Interviewer: The target is a bacterial dihydrofolate reductase: MENLSLIAAVGENGELGYNNSLIWRIREDLQFYKEMTMGKKIIMGRKTLESMPLKALEGRQPIVLTSKPLENCTNLEVYHDLDSLLNYISETNTEFMVVGGSKVYEQLLPYVQIMYLTEIKREAYADSFFPYFDKEEWNITEIGDFLDNNVPYVRNKYVRKRSKIRQWEN

The starting design is a 69-residue minibinder: MSEELKKKLEEAIKEYVKSVKEKGKEDNEKAAGIVFARHYAKFQKETKINLSSDEHKKDFEKFLKLLKE

Co-folded model of the target and the binder:
């Protein structure tokens, strides 16, 4: 889908988080996240919403994909199944950014056109992982090099090859 | 999925446990976590299955418990 993008920070083995928290806290990557999500609809799971600071939501429209009811669902767009959310995305002329967690990444990745991945050159124990994807399905451009940092990372922009875009029909 | 996938997961757990036993105890929890992440990434690449999905969450939680013991 042309209006669906994804942003994530991943370790060498796909590590996303541990105990409902990010493993690595990188100030530059937080700034990048803020810039890339500003003014967009941001799609997340329930646990990601609950862990997210209010400043990370300011200027964005949160969309929660969850099978469970949400308490205090004020100013939230909530979807209980993937097909309803995909239909909304396909009918809406605005930008959507998938911001996590691992289940939401897995569910939406087949429909994502662009991924912005901060690829951290570290390993860690994690209980949340980014889904498998085949790099041959993507055109990859390095958009940042931070290998000299204490926690070294690079940033890659993945654009799905046209023949590999998953079709969705309502 | 269930039988062949469970066998592959059990084999990965056995290799992980062996790796941990070759290290010390207290520093082992962090090192064991890294070894776990490596085996998980290999398993995920070979099977294209995300164990943290709802379909496999119970098996994943059992696997995590084995790491804590």

How does it sit?

Designer: Its second helix does most of the work. Binder I34, F36, A37 and Y40 cover the target's E123–F129 stretch, R38 forms a salt bridge with target E123, and A41 rests on target N13. Binder Q44, K45 and K48 gather around target Y132, while the following loop and third helix reach target S102, K103 and E106. Every structure and outcome here is a computer prediction, with no lab measurement behind it.

Interviewer: Does F36Y/Q44L make this a weaker binder?

Designer: Yes, it is predicted weaker. In the second helix, F36 packs against target Y125 and F129, and Q44 hydrogen-bonds to the target's F130 backbone. Tyrosine adds a hydroxyl to accommodate, and leucine cannot make that bond. The mutant has no reliable placement, and the start remains the incumbent, the best design so far.

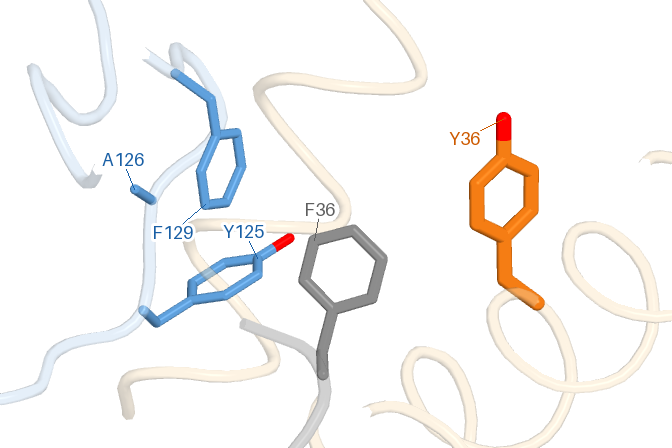
F36Y is overlaid on the earlier pose near target Y125, A126 and F129, with the old side chain gray, the new orange and target residues blue. In every panel, a dashed line is a polar contact in that particular model; some don't hold up in repeat predictions, and the text doesn't count them.

Interviewer: Is K48Y/K57W predicted to be the better binder?

Designer: No, predicted worse. Loop residue K48 lies against target Y132, while K57 in the third helix has no lasting contact. Both replacements trade a flexible positive side chain for a bulky ring, but with the docking uncertain, neither can be singled out.

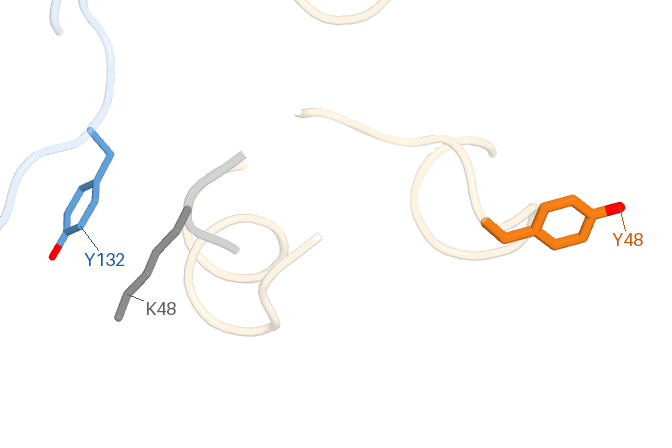
K48Y is overlaid on the earlier pose beside target Y132.

Interviewer: Does R38E/A41L improve recognition of the target?

Designer: No, predicted recognition worsens, and no clear binding mode emerges. Glutamate at 38 would face target E123 with a like charge, a plausible cost. Leucine also adds bulk beside target N13, with unknown effect.

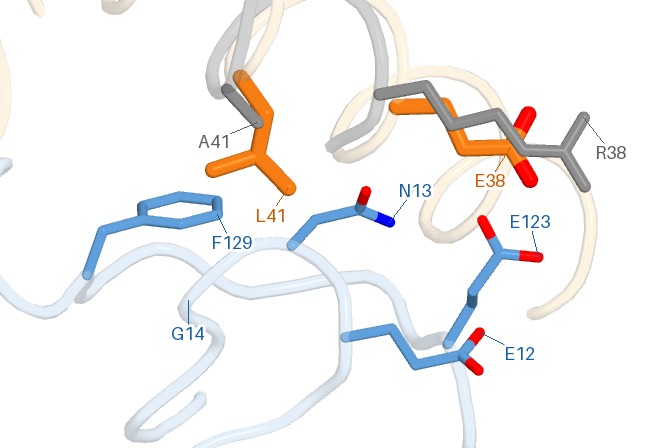
R38E and A41L are overlaid on the earlier pose near target N13 and E123.

Interviewer: Quick check on A37H/R38K/L67V: gain, loss, or wash?

Designer: A large predicted gain, making this the incumbent. A37 touches target N13, E15 and F129, whereas histidine keeps only F129. K38 preserves the E123 salt bridge and picks up N13. Position 67 stays off the interface.

The pose also shifts. Binder F36 and Y40 lose their packing, K30 and I34 meet target Y125, and K48 reaches target D134. The benefit may come from this reseating, but no single replacement can claim it.

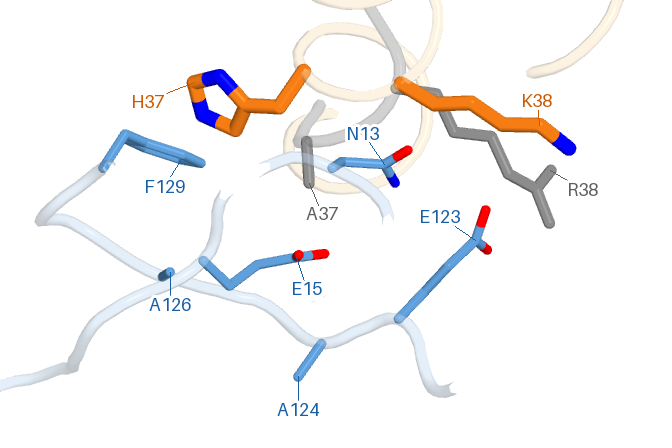
A37H and R38K appear with target N13, E123 and F129.

Interviewer: Up, down, or flat: binding after K38R/A41W?

Designer: Flat in the prediction, so the incumbent stays. Arginine makes the same contacts as lysine. Tryptophan extends beyond target N13 to G14, P131 and Y132 and hydrogen-bonds to the E12 backbone, while binder H37 gains target Y125 and a bond to the A126 backbone. There is evidently room at 41, but extra contacts need not bring an advantage.

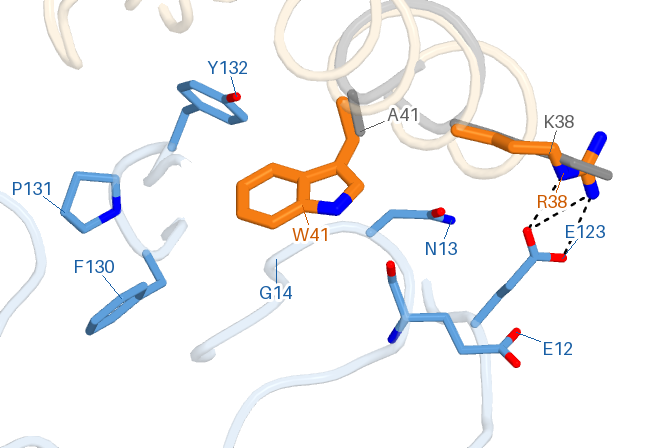
A41W and K38R appear with target E12, N13, E123 and Y132.

Interviewer: Would K48L/S52K weaken binding?

Designer: Yes, sharply, by prediction. In the incumbent, K48 forms salt bridges with target D134 and E136, which leucine cannot do. Loop residue S52 only grazes target E106. Lysine there might seem to suit that acid, yet the mutant finds no dependable pose.

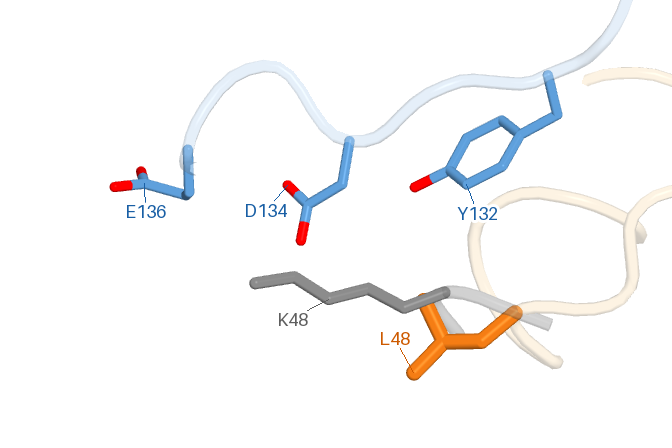
K48L appears with target Y132, D134 and E136.

Interviewer: Is K30V/H56F expected to bind better?

Designer: No, far worse, with its placement unresolved. K30 in the second helix lies along target Y125, and H56 in the third meets target F129. Valine may be too short to reach, and phenylalanine gives up histidine's polarity. Either could matter.

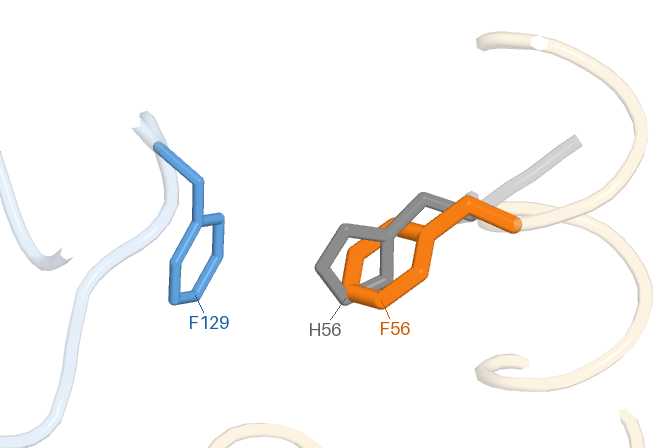
H56F is overlaid on the earlier pose beside target F129.

Interviewer: Is the target recognized better with K30L/K48F/F60A?

Designer: No, modelled recognition is much poorer. The mutant alters K30's contact with target Y125, removes the charge facing target D134 and E136, and strips away F60's ring, which only brushes Y125. That ring might also support the binder's fold. Without a credible pose, these costs cannot be separated.

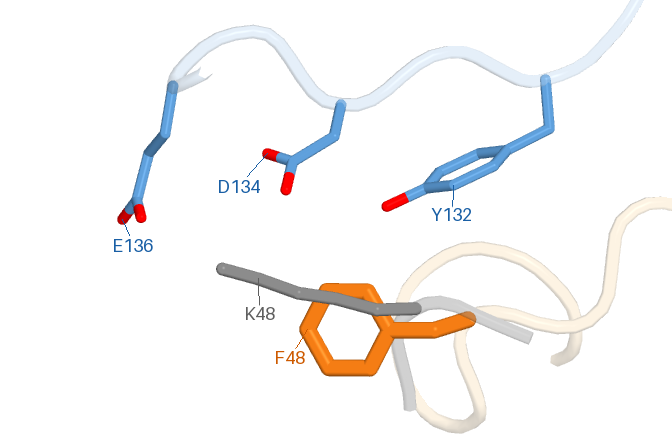
K48F appears with target Y132, D134 and E136.

Interviewer: K38Y/D54E: gain, loss, or wash?

Designer: A heavy predicted loss, with no settled docking. Tyrosine cannot replace K38's salt bridge to target E123. In the third helix, D54 pairs with target K103, and glutamate keeps the charge but lengthens the reach. Position 38 is the likelier suspect on chemistry alone.

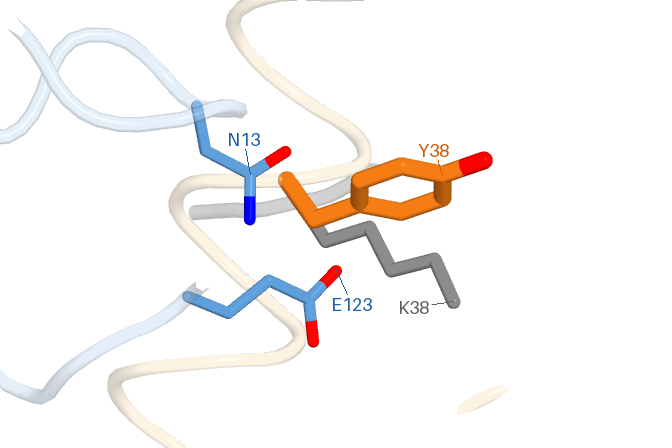
K38Y is overlaid on the earlier pose near target N13 and E123.

Interviewer: Does binding go up, down, or stay flat with K38Q/D54N?

Designer: Far down, in the model. These amides stay polar but give up the salt bridges to target E123 and K103, and the pose becomes uncertain. Polarity alone seems insufficient at one or both positions.

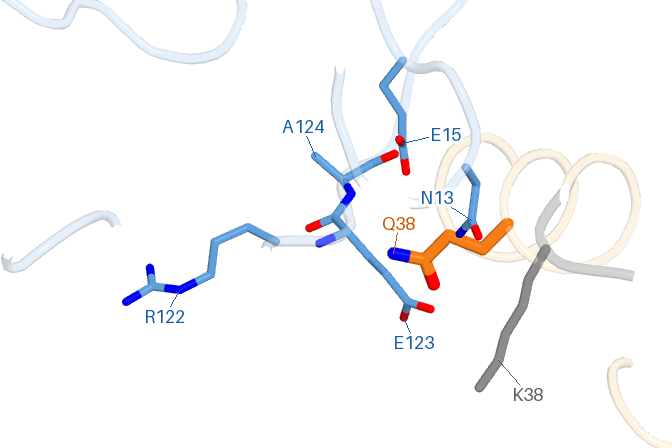
K38Q appears with target N13, R122 and E123.

Interviewer: Does A41T/Q44A/K45T make a weaker binder?

Designer: Yes, much weaker as computed, with no trustworthy pose. A41 meets target N13, Q44 rests on target Y132, and K45 skims it. Shortening the latter two may uncover that ring, and threonines suit a helix poorly. Size alone at 41 is an unlikely explanation, since tryptophan fits.

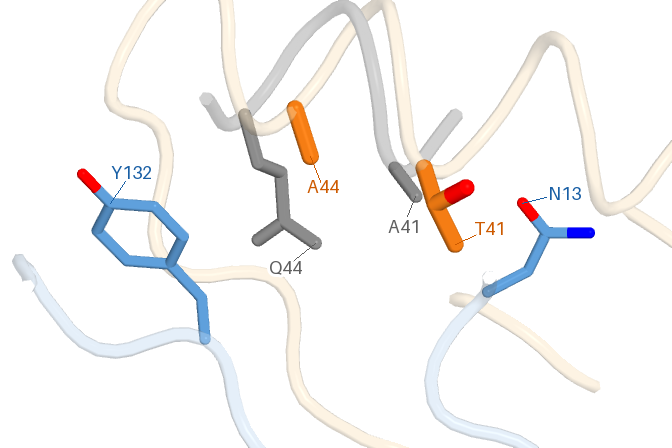
A41T and Q44A appear with target N13 and Y132.

Interviewer: Is K48R/S53Y predicted to be better?

Designer: No, worse. Arginine keeps the salt bridge to target E136 but loses D134. At the start of the third helix, S53 bonds to target E106 through both backbone and side chain. Tyrosine keeps only the backbone bond and leans on target S102. The lost polar contacts may outweigh that packing and a new bond from binder H37 to the target's A126 backbone.

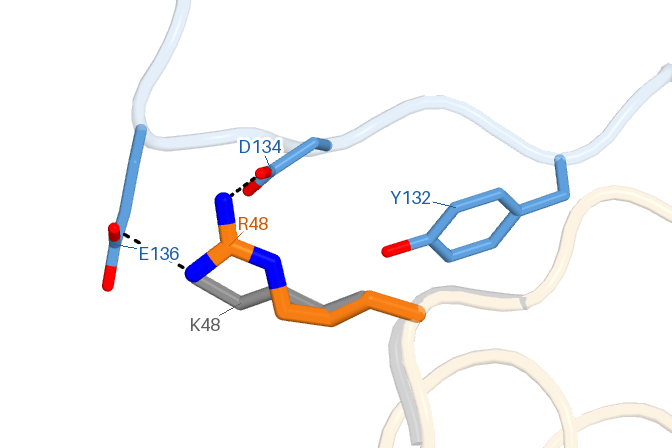
K48R appears with target Y132, D134 and E136.

Interviewer: Does K30M/K38S/S53R confer better recognition?

Designer: No, predicted recognition falls steeply, and the binder has no convincing placement. Methionine could in principle still cover target Y125, but serine at 38 cannot form the salt bridge to target E123. Arginine at 53 also puts a long side chain where a small hydroxyl bonds to target E106.

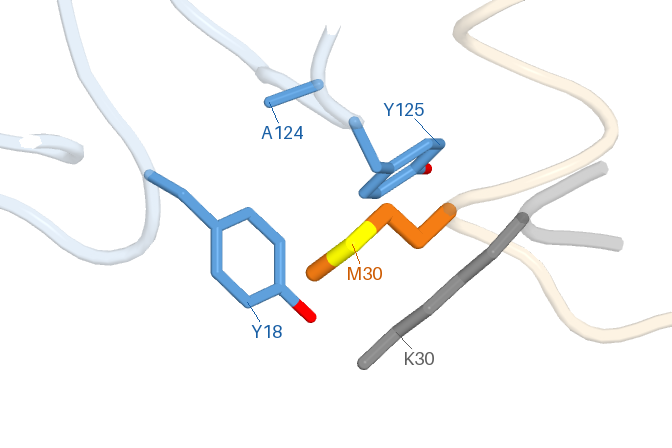
K30M is overlaid on the earlier pose near target Y18, A124 and Y125.

Interviewer: Gain, loss, or wash for I34W/Q44V/K48N?

Designer: A large computed loss. I34 fits against target A124 and Y125, where tryptophan may be too bulky. Valine shortens the side chain on target Y132, and asparagine removes the charge facing D134 and E136. No firm pose is available to tell these effects apart.

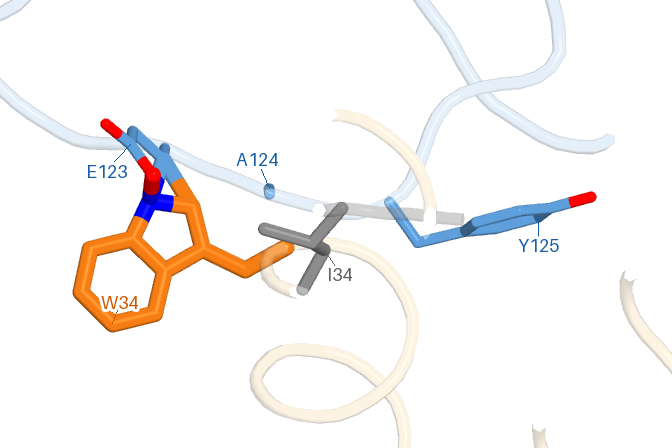
I34W appears with target E123, A124 and Y125.

Interviewer: Up, down, or flat after H37F/I49T?

Designer: Predicted far down, with the docking in doubt. H37 lies against target F129, and phenylalanine keeps a ring but lacks histidine's hydrogen-bonding nitrogens. Loop residue I49 has only glancing contact with target Y132, and threonine makes it smaller and more polar.

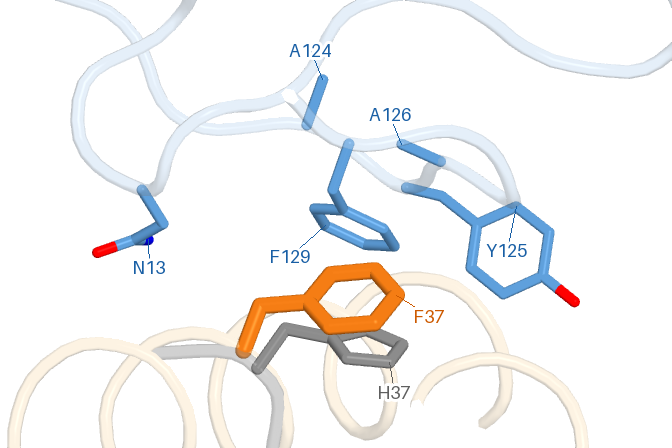
H37F appears with target Y125, A126 and F129.

Interviewer: Is binding weaker with Y40M/I49T?

Designer: Not weaker; predicted stronger, and this becomes the incumbent. Neither Y40 nor M40 holds a steady target contact, and T49 grazes target Y132 as isoleucine does, so the effect looks indirect. Binder H37 gains target Y125 and the A126 backbone bond, and K45 settles onto Y132, while K48 loses its packing on D134 and its salt bridge to E136.

Since I49T is tolerated here, H37F looks the likelier culprit in the previous mutant, although Y40M could be compensating.

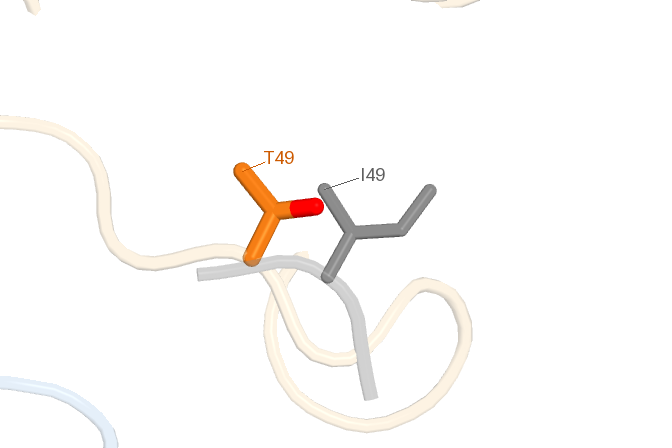
I49T appears with no target residue close enough to draw.

Interviewer: Is I34M/L51K the better binder?

Designer: No, predicted far worse, with no assured pose. I34 now spans target E123, A124 and Y125, and flexible methionine may fill that spot less well. Loop residue L51 hardly meets target E106, so lysine might instead disturb the binder's own packing.

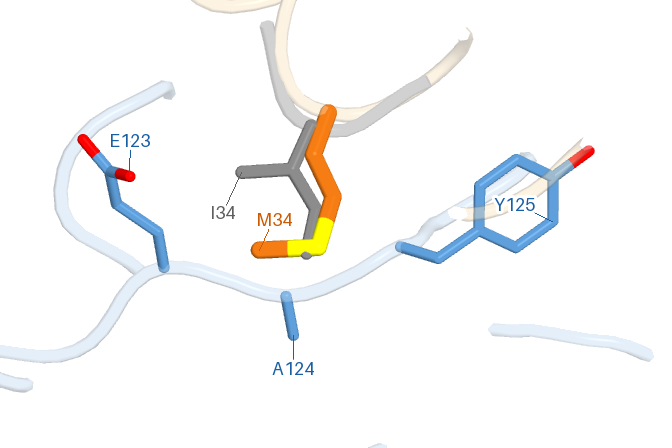
I34M appears with target E123, A124 and Y125.

Interviewer: Does H56Q/V67L improve recognition?

Designer: Yes, predicted recognition improves, and both replacements carry forward. Glutamine packs on target F129 as histidine does, so a ring seems unnecessary at 56. Binder S53 trades its side-chain bond to target E106 for one to the F129 backbone. Position 67 returns to leucine, still away from the target, and may help the helix. The credit cannot be divided.

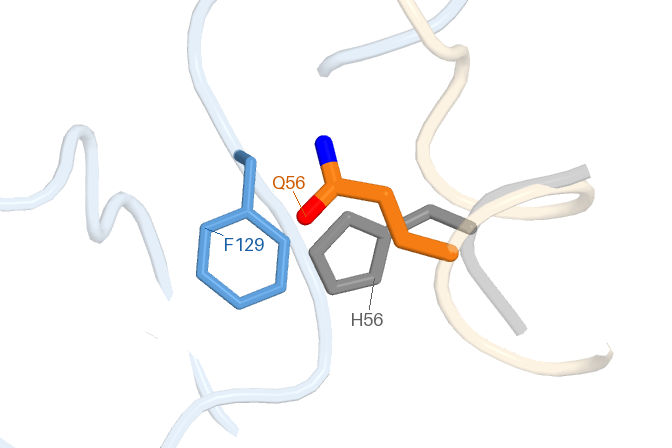
H56Q appears beside target F129.

Interviewer: S19I/K25L: gain, loss, or wash?

Designer: A predicted loss. Position 19 in the first helix and 25 in the following loop make no steady target contact, before or after. Yet binder E29 loses its hydrogen bond to target Y125, and H37 loses Y125 and the A126 backbone, although K48 regains target E136. The hydrophobic replacements may subtly change how the second helix sits.

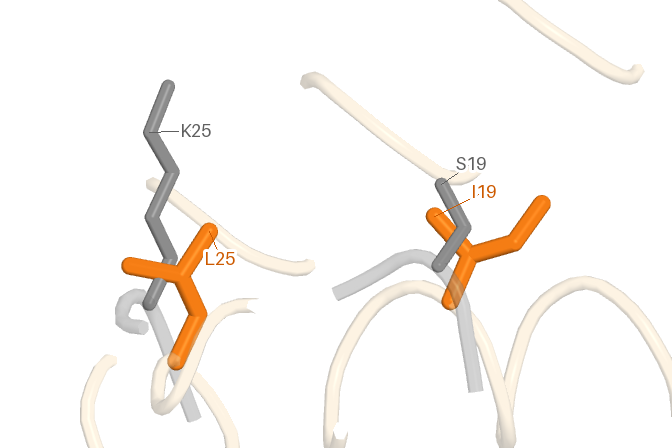
S19I and K25L appear with no target residue close enough to draw.

Interviewer: Which design is best overall?

Designer: The incumbent carrying A37H/R38K/Y40M/I49T/H56Q, which has a confidently modelled interface and is predicted to bind far better than the start: MSEELKKKLEEAIKEYVKSVKEKGKEDNEKAAGIVFHKHMAKFQKETKTNLSSDEQKKDFEKFLKLLKE

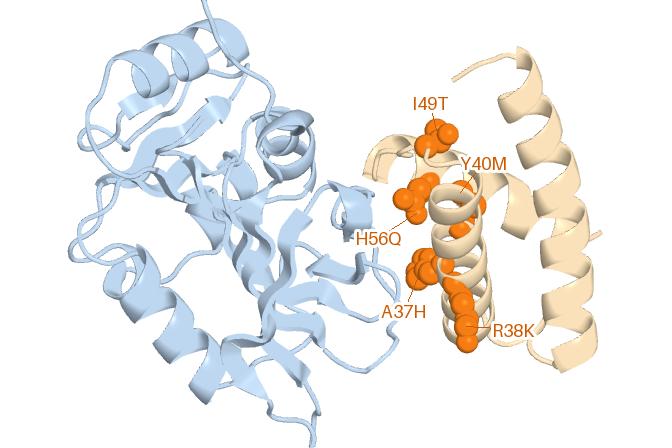
The final complex shows the target in pale blue, the binder in pale orange and side chains that differ from the start as orange spheres.

Interviewer: What does this target want from a binder?

Designer: The predictions favor covering its aromatic residues and anchoring nearby with polar contacts. Target Y125 takes a hydrogen bond from binder E29 and packing from K30, I34, H37 and F60. Histidine suits 37, where it also meets target F129 and bonds to the A126 backbone. Position 38 favors lysine or arginine opposite target E123, and alanine suffices at 41. Long polar side chains at 44, 45 and 48 cover target Y132, joined by N50. Small, polar S53 bonds to target S102, E106 and the F129 backbone, while Q56 rests on F129.

The predictions argue against removing the positive charge at 38 or 48, replacing I34 or K30, enlarging S53, putting phenylalanine at 37 or 56, and adding hydrophobic residues at 19 and 25. Each warning comes from combined replacements, so it is an inference about the individual position.